# Editing a minibinder against TrmJ

The target is tRNA (cytidine/uridine-2'-O-)-methyltransferase TrmJ from Gammaproteobacteria.

Target sequence: MSASTRIRFVLVGTQHPGNIGAAARAMKTMGLARLVLVAPEKGVDEEAMRRAAGADDLLVDAPVHATLAEAVADCQLVLGCTARSRRVALEELLPAVGAQQAVEAAAAGQEVAVVFGRERTGLTNDELELCQRAIHIPSDPAFSSLNLGAAVQVLAYAVRMAVLGETAAAADEPGFREQPATHDQVEGFYGQLGQTLDAIDFHKGRSPDSAMRKLRRLFGKAALTEQEVRLLRGILADAQRMARLAGPDNGQG

Starting binder sequence: EDKIEKKSFRIKLKTKEELERYKELSKRGIKKAKEFAKELKKVNPKLAKELEKEIKKLEKLSKKYPVIPTPPYIAPDGKVRFNFVLAEVEEK

Here is the predicted structure of the unmutated complex.
């Protein structure tokens, strides 16, 4: 079973259906089949089907989600393809490096998403916060515009090359023991963290946004396992219990 | 105001292999549309019922020739949209 069966390409907010078709073709030529759409402005139409040129099965099979969080909920590794990440301090990778990490994770049995944004505006900062790493396609700074279909082709090729390299190294020892937490598991932890910080009055009346951004960056670097998420959630649950016991119920706690 | 929008378009099939491929795609597309309607029912039962009605029309039509719905989605204006391919075959 090829590692590529665990790698999905996610198109967020796609504005032109022809680009969805071009992406499907780019993927299929490189042995990828798991196209996922998030909140497309226009659905698959005749232009998308024509541009797919025999990859129309990817269009028919593509699940459509309302949010990026839903599309990557079961993924252990989420890589965002972006022109820049100034507002979100993500580790930036060249396509070959990002693809190698994607294929290594997939070969270890993980679900991986490579995420592409809107044609004109890319991924939002909120969407980039759901990514653990960014992939930047380096281009000539004198003319740096790259259309979505072309960006997908670059990443699809990079993944293909990594798959071919992984086949040559398949005799190497596989990973064991600790399973990375899925996106949904980590989002559950962030939800509980926010509740806990409120319960212990951590913010002191200030907006929680800055602190939560920093904590998401911190734990995004940590690559939390399922066991680590359980440990942290247990700690948070105890902190919440202590906060309730210390509350205004006159110290009965 | 109409909450479900759809458009049809046609593709001409040249070979028997293409016909069989499109028959399979038709089954898969209809199955996925039904799955979407099931999930939609959890949040908007009235709209889901309207979508199920449209899917039943496509399912009946698919018995005559391949009709392939594209994946349904909720557009930014809140409407459910999908398109469907009408595959034209050359018959004797």
């Amino acid at each position: 079973m090829s590692a590529s069966t665990r790698i999905r390409f996610v198109l967020v907010g796609t504005q032109h259906p022809g680009n969805i078709g071009a992406a499907a073709r780019a993927m299929k030529t490189m042995g990828l089949a798991r196209l996922v759409l998030v909140a497309p402005e226009k659905g698959v139409d005749e232009e998308a089907m024509r541009r797919a040129a025999g990859a129309d099965d990817l269009l028919v099979d593509a699940p459509v989600h309302a949010t990026l969080a839903e599309a990557v909920a079961d993924c252990q590794l989420v890589l965002g393809c972006t022109a820049r990440s100034r507002r979100v301090a993500l580790e930036e990778l060249l396509p070959a490096v990002g693809a190698q990490q994607a294929v290594e994770a997939a070969a270890a049995g993980q679900e991986v998403a490579v995420v592409f944004g809107r044609e004109r505006t890319g991924l939002t900062n909120d969407e980039l916060e759901l990514c653990q790493r960014a992939i930047h396609i380096p281009s000539d700074p004198a003319f740096s515009s790259l259309n979505l279909g072309a960006a997908v082709q670059v990443l699809a090729y990079a993944v293909r090359m990594a798959v071919l390299g992984e086949t040559a190294a398949a005799a190497d020892e596989p990973g064991f023991r600790e399973q990375p937490a899925t996106h949904d598991q980590v989002e559950g932890f962030y939800g509980q963290l926010g509740q806990t910080l409120d319960a212990i009055d951590f913010h002191k009346g200030r907006s929680p946004d800055s602190a939560m951004r920093k904590l998401r960056r911190l734990f995004g670097k940590a690559a939390l396992t399922e066991q680590e998420v359980r440990l942290l959630r247990g700690i948070l649950a105890d902190a919440q219990r202590m906060a309730r016991l210390a509350g205004p119920d006159n110290g009965q706690g | 105001e109409d909450k479900i929008e759809k458009k049809s378009f046609r593709i001409k099939l040249k070979t028997k292999e293409e016909l069989e491929r499109y028959k399979e795609l038709s089954k898969r597309g209809i199955k996925k549309a039904k799955e979407f309607a099931k999930e939609l029912k959890k949040v908007n039962p009235k709209l889901a019922k309207e979508l199920e009605k449209e899917i039943k029309k496509l399912e009946k039509l698919s018995k005559k020739y391949p009709v392939i719905p594209t994946p349904p989605y909720i557009a930014p204006d809140g409407k459910v949209r999908f398109n469907f391919v009408l595959a034209e075959v050359e018959e004797k």

All structures and binding changes here are computed predictions, not measurements.

## The binder's loops and first helix

Round 1 edits binder tyrosine 65 to alanine and proline 72 to valine. Predicted binding improves over the starting design, and this variant becomes the incumbent, the best design so far. Both positions lie in loops. Pro72 only grazes target Val64, and neither new residue holds a steady contact. Binder Tyr73 and Pro76 even lose their packing on target Lys42 and Glu41, so the contacts do not explain the gain.

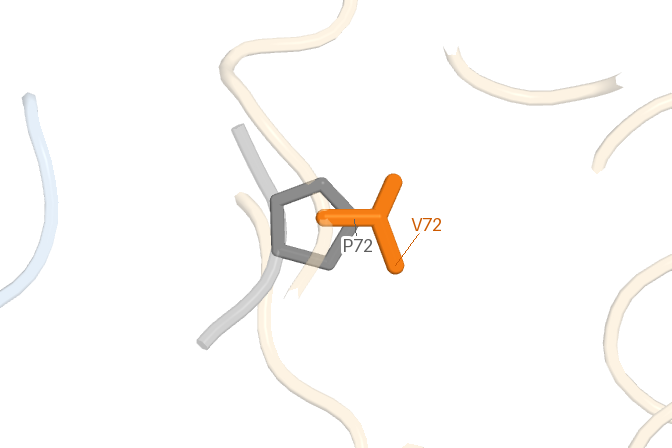
Proline 72 to valine, with the old side chain gray and the new one orange; target residues, blue in these close-ups, are too distant to appear here. Each close-up shows one of several predicted models, with close polar atoms joined by dashes; the text goes by what most predictions agree on, which may be fewer bonds.

Round 2 edits leucine 25 to lysine, arginine 28 to tryptophan and proline 69 to valine. This variant is predicted to bind far less tightly than the incumbent. No reliable pose emerges. In the incumbent's first helix, Leu25 packs against target Asp57 and Arg28 forms a salt bridge with target Asp61, while Pro69 in strand 2 has no steady partner. Tryptophan cannot replace that charge pair, though any of the edits could be responsible.

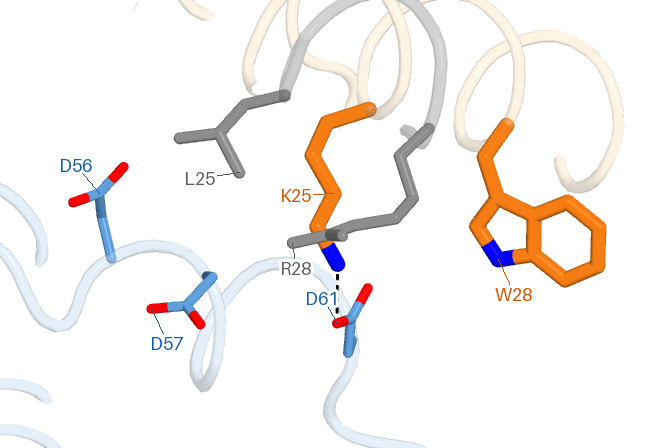
Leucine 25 to lysine and arginine 28 to tryptophan, with target Asp56, Asp57 and Asp61.

## Around target Val44 and Val64

Round 3 edits asparagine 83 to proline, which renders the binder far less potent in the prediction. Asn83, in strand 4, hydrogen-bonds to the backbone of target Val44. Proline only brushes that residue, and binder Phe9 loses target Met49. Proline has no hydrogen-bond donor and fits strands poorly, so both the lost bond and a distorted strand may matter.

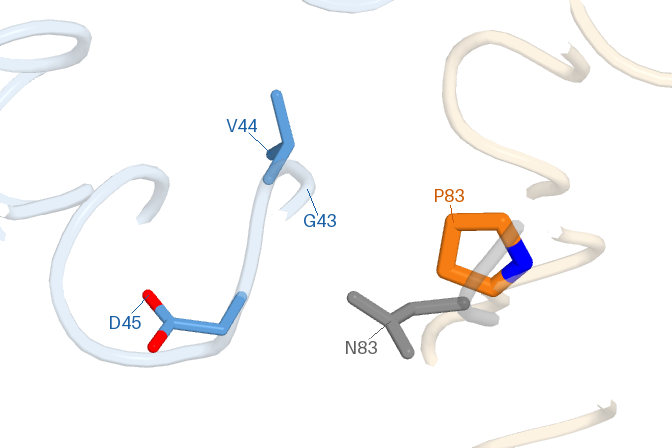
Asparagine 83 to proline, with target Gly43, Val44 and Asp45.

Round 4 edits phenylalanine 9 to tyrosine, threonine 70 to lysine and asparagine 83 to tyrosine. Against the incumbent, the set likely loses on binding by a wide margin. Its placement is too uncertain to read contacts. In the incumbent, Phe9 in strand 1 rests on target Asp45, Glu46 and Met49, while Thr70 and Asn83 both meet target Val44. Added bulk and charge may overcrowd this patch.

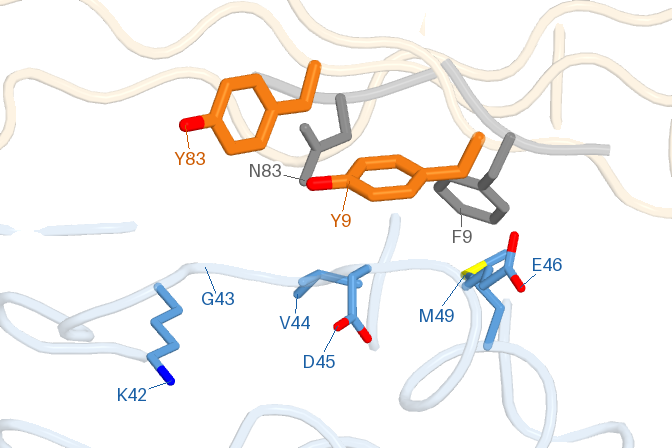
Phenylalanine 9 and asparagine 83 each to tyrosine, with target Lys42 through Glu46 and Met49.

Round 5 edits proline 71 to glutamine and tyrosine 73 to phenylalanine. According to the modelled complex, the pair decreases binding. Loop residue Pro71 packs on target Leu59 and Val60. Glutamine instead reaches target Gly43, Val44 and Val64, hydrogen-bonding to the Val44 backbone. Either ring at position 73, in strand 3, touches target Val64. The new bond may not repay the loss of proline's rigidity and nonpolar packing.

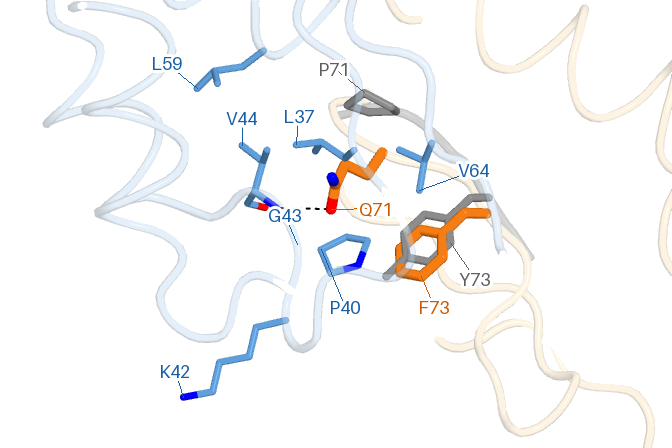
Proline 71 to glutamine and tyrosine 73 to phenylalanine, with target residues including Val44, Leu59 and Val64.

Round 6 edits phenylalanine 9 to valine and tyrosine 73 to arginine. Relative to the incumbent, the predicted association weakens greatly. The smaller Val9 keeps target Glu46 but loses Asp45 and Met49. Arg73 still reaches target Val64, though it brings a charge to a nonpolar partner. Both positions may prefer an aromatic ring, but their effects are not separated.

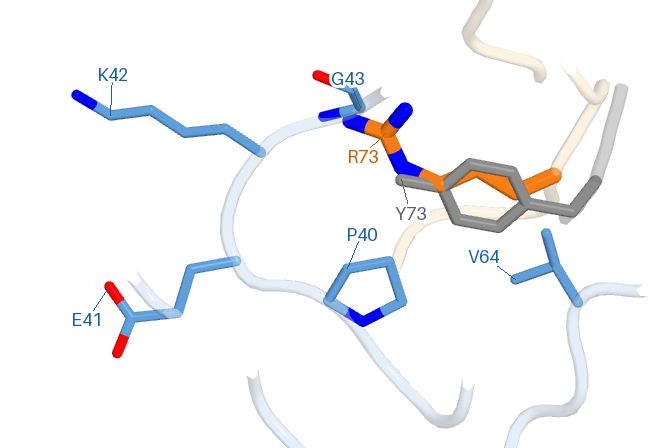
Tyrosine 73 to arginine, with target Pro40 through Gly43 and Val64.

## Facing target Asp56 and Val60

Round 7 edits tyrosine 22 to phenylalanine. Predicted binding is about unchanged, and the incumbent stays. Removing the hydroxyl from this first-helix residue ends its hydrogen bond to target Asp56 and leaves no steady contact. The bond appears to contribute little, perhaps because water serves the aspartate equally well.

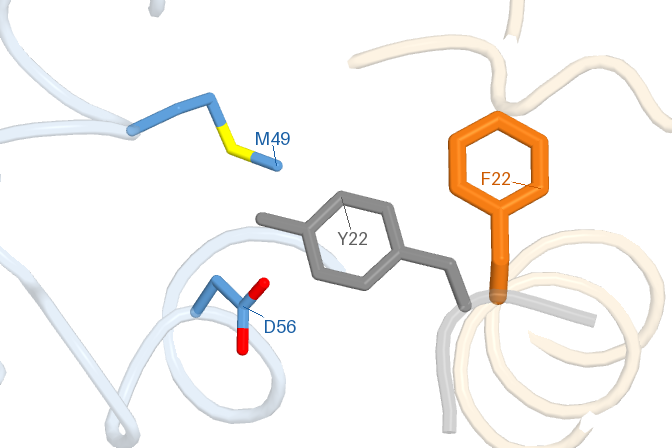
Tyrosine 22 to phenylalanine, with target Met49 and Asp56.

Round 8 edits glycine 29 to serine and threonine 70 to valine. The modelled complex is less tight than the incumbent's. Ser29, in the first helix, skims target Val60 as glycine does, and Val70 keeps the packing on target Val44. Elsewhere, binder Arg21 loses its salt bridge to target Asp57 and its hydrogen bond to the target Gly54 backbone, and binder Phe9 leaves target Met49. Even a small side chain at 29 may nudge the helix, though the valine could also contribute.

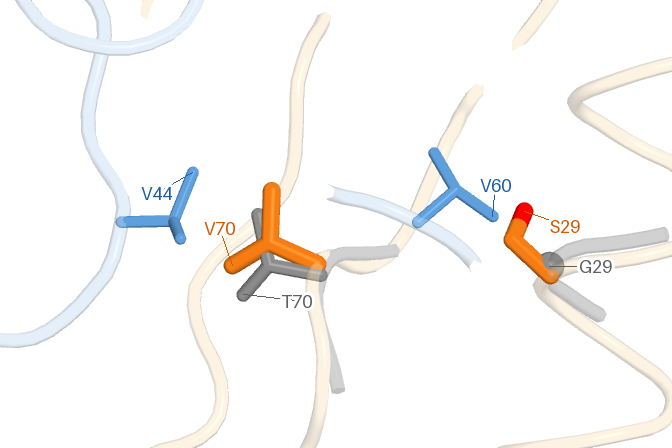
Glycine 29 to serine and threonine 70 to valine, with target Val44 and Val60.

## Along the target's Pro40 to Val44 loop

Round 9 edits tyrosine 73 to phenylalanine, leucine 86 to isoleucine and valine 89 to leucine. These edits make the binder more potent in the prediction, and the variant becomes the incumbent. Where Tyr73 packs only on target Val64, Phe73 also covers Pro40, Lys42 and Gly43. Binder Thr70 gains a hydrogen bond to the target Val44 backbone. Positions 86 and 89, in strand 4, have no steady target contact before or after. The ring may seat better without its hydroxyl, but it also appears in the losing round 5 and cannot take sole credit.

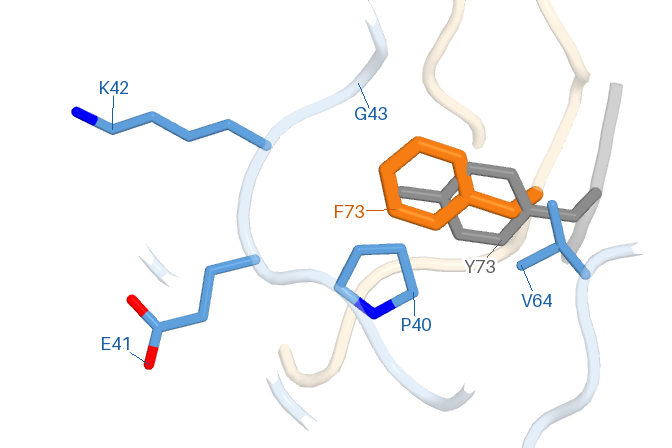
Tyrosine 73 to phenylalanine, with target Pro40 through Gly43 and Val64.

Round 10 edits threonine 70 to leucine. It likely wins on binding and becomes the incumbent. This loop position gives up its hydrogen bond to target Val44, keeps the packing there and extends to target Met49. Binder Arg81 also gains a hydrogen bond to the target Glu41 backbone. Leucine seems to bridge two hydrophobic side chains, a reach that neither threonine nor the valine of round 8 shows.

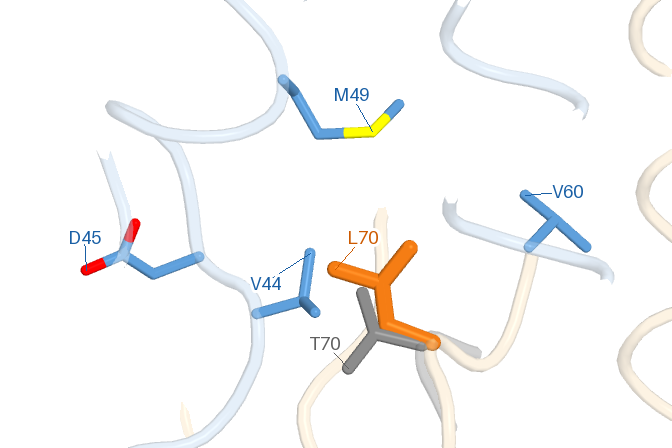
Threonine 70 to leucine, with target Val44, Asp45, Met49 and Val60.

Round 11 edits leucine 70 to glutamate and proline 71 to lysine. The pair sharply decreases computed binding, leaving no trustworthy pose. In the incumbent, these residues together cover target Val44, Met49 and Leu59. Charged groups there would probably have to shed water with little compensation.

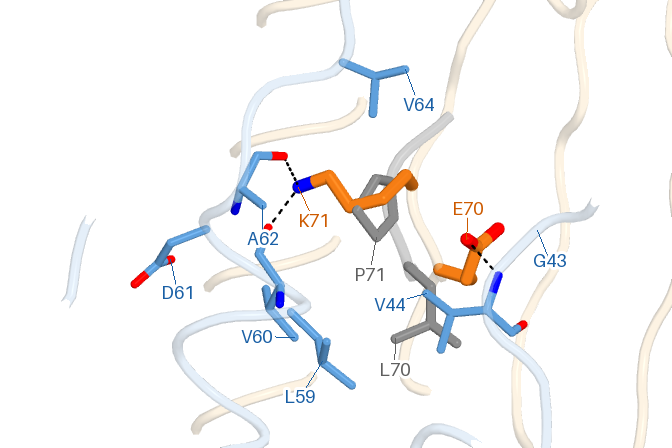
Leucine 70 to glutamate and proline 71 to lysine, with target residues including Val44, Leu59 and Val60.

Round 12 edits arginine 28 to glutamine, proline 71 to aspartate and alanine 75 to lysine. The predicted association is much weaker than the incumbent's. Gln28 packs on target Val60 and Asp61 but trades the Asp61 salt bridge for a hydrogen bond. Asp71 abandons target Val44 and Leu59 for Gly43. In strand 3, Lys75 lacks even alanine's faint touch on target Glu41. The lost charge pair and lost nonpolar packing are both plausible causes.

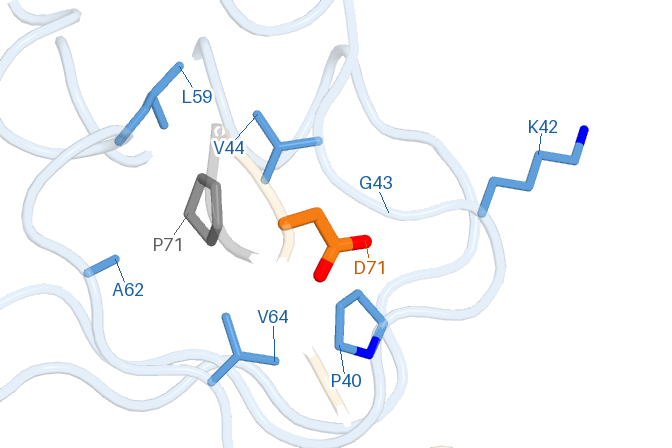
Proline 71 to aspartate, with target residues including Gly43, Val44 and Leu59.

## From target Val44 to Val60

Round 13 edits leucine 70 to arginine and asparagine 83 to isoleucine. Predicted binding falls far below the incumbent's. No dependable pose remains. The edits put a charge where leucine meets target Val44 and Met49, and remove the amide of Asn83, the residue that hydrogen-bonds to the target backbone. Either could disrupt docking.

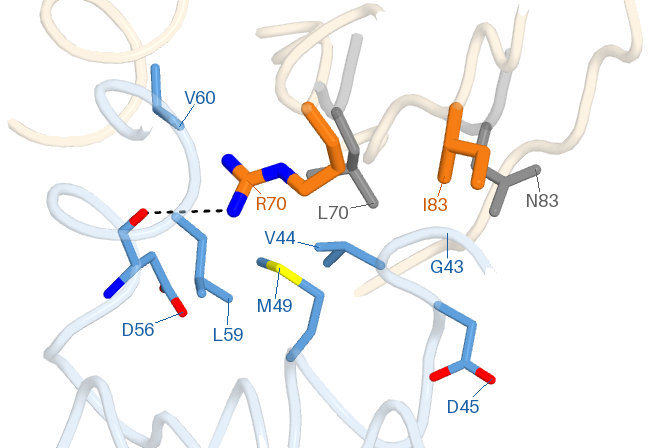
Leucine 70 to arginine and asparagine 83 to isoleucine, with target residues including Val44, Asp45 and Met49.

Round 14 edits glycine 29 to valine. The variant is expected to bind far less tightly than the incumbent. Valine turns a glancing touch on target Val60 into packing. However, binder Arg21 loses its bond to target Gly54, binder Lys32 its packing on target Asp61, and binder Leu70 its contact with target Met49. As with serine, the added volume plausibly shifts the helix at the expense of other contacts.

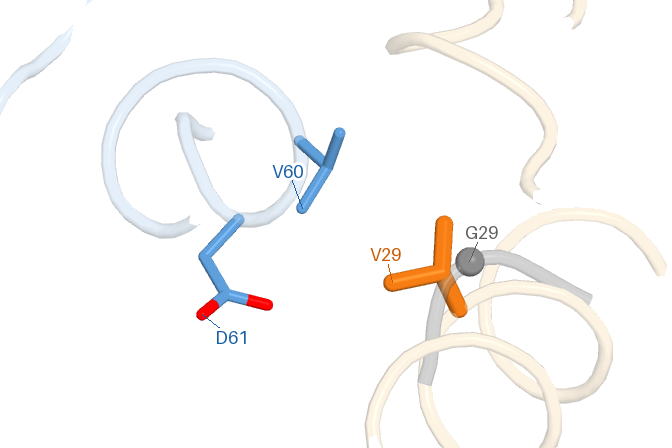
Glycine 29 to valine, with target Val60 and Asp61.

## What the target wants

The best design is the round 10 variant, which also carries the edits of rounds 1 and 9. Its modelled interface is confident, and its predicted binding is far better than the starting design's.

Final binder sequence: EDKIEKKSFRIKLKTKEELERYKELSKRGIKKAKEFAKELKKVNPKLAKELEKEIKKLEKLSKKAPVIPLPVFIAPDGKVRFNFVIAELEEK

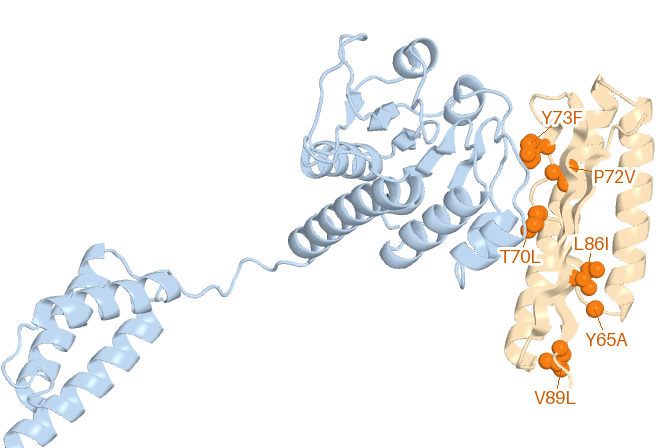
The final complex, with the target pale blue, the binder pale orange and side chains that differ from the start as orange spheres.

The predictions favor nonpolar cover over target Val44, Met49 and Leu59, supplied by binder Leu70 and Pro71, with Phe9 and Val85 also on Met49. Leucine at 70 is the only gain traced to a single edit. Binder Phe73 lies across target Pro40, Gly43 and Val64, and Asn83 offers a hydrogen bond to the target Val44 backbone.

Along the first helix, the favored design pairs binder Arg21 with target Asp56 and Asp57, and binder Arg28 with target Asp61, though neither arginine is tested alone. Position 29 appears to need glycine's small size, while 22 tolerates tyrosine or phenylalanine.

The predictions disfavor proline at 83 and valine at 29. Charges at 70 or 71, and loss of the ring at 9 or 73, also look best avoided, although that evidence comes only from combined edits.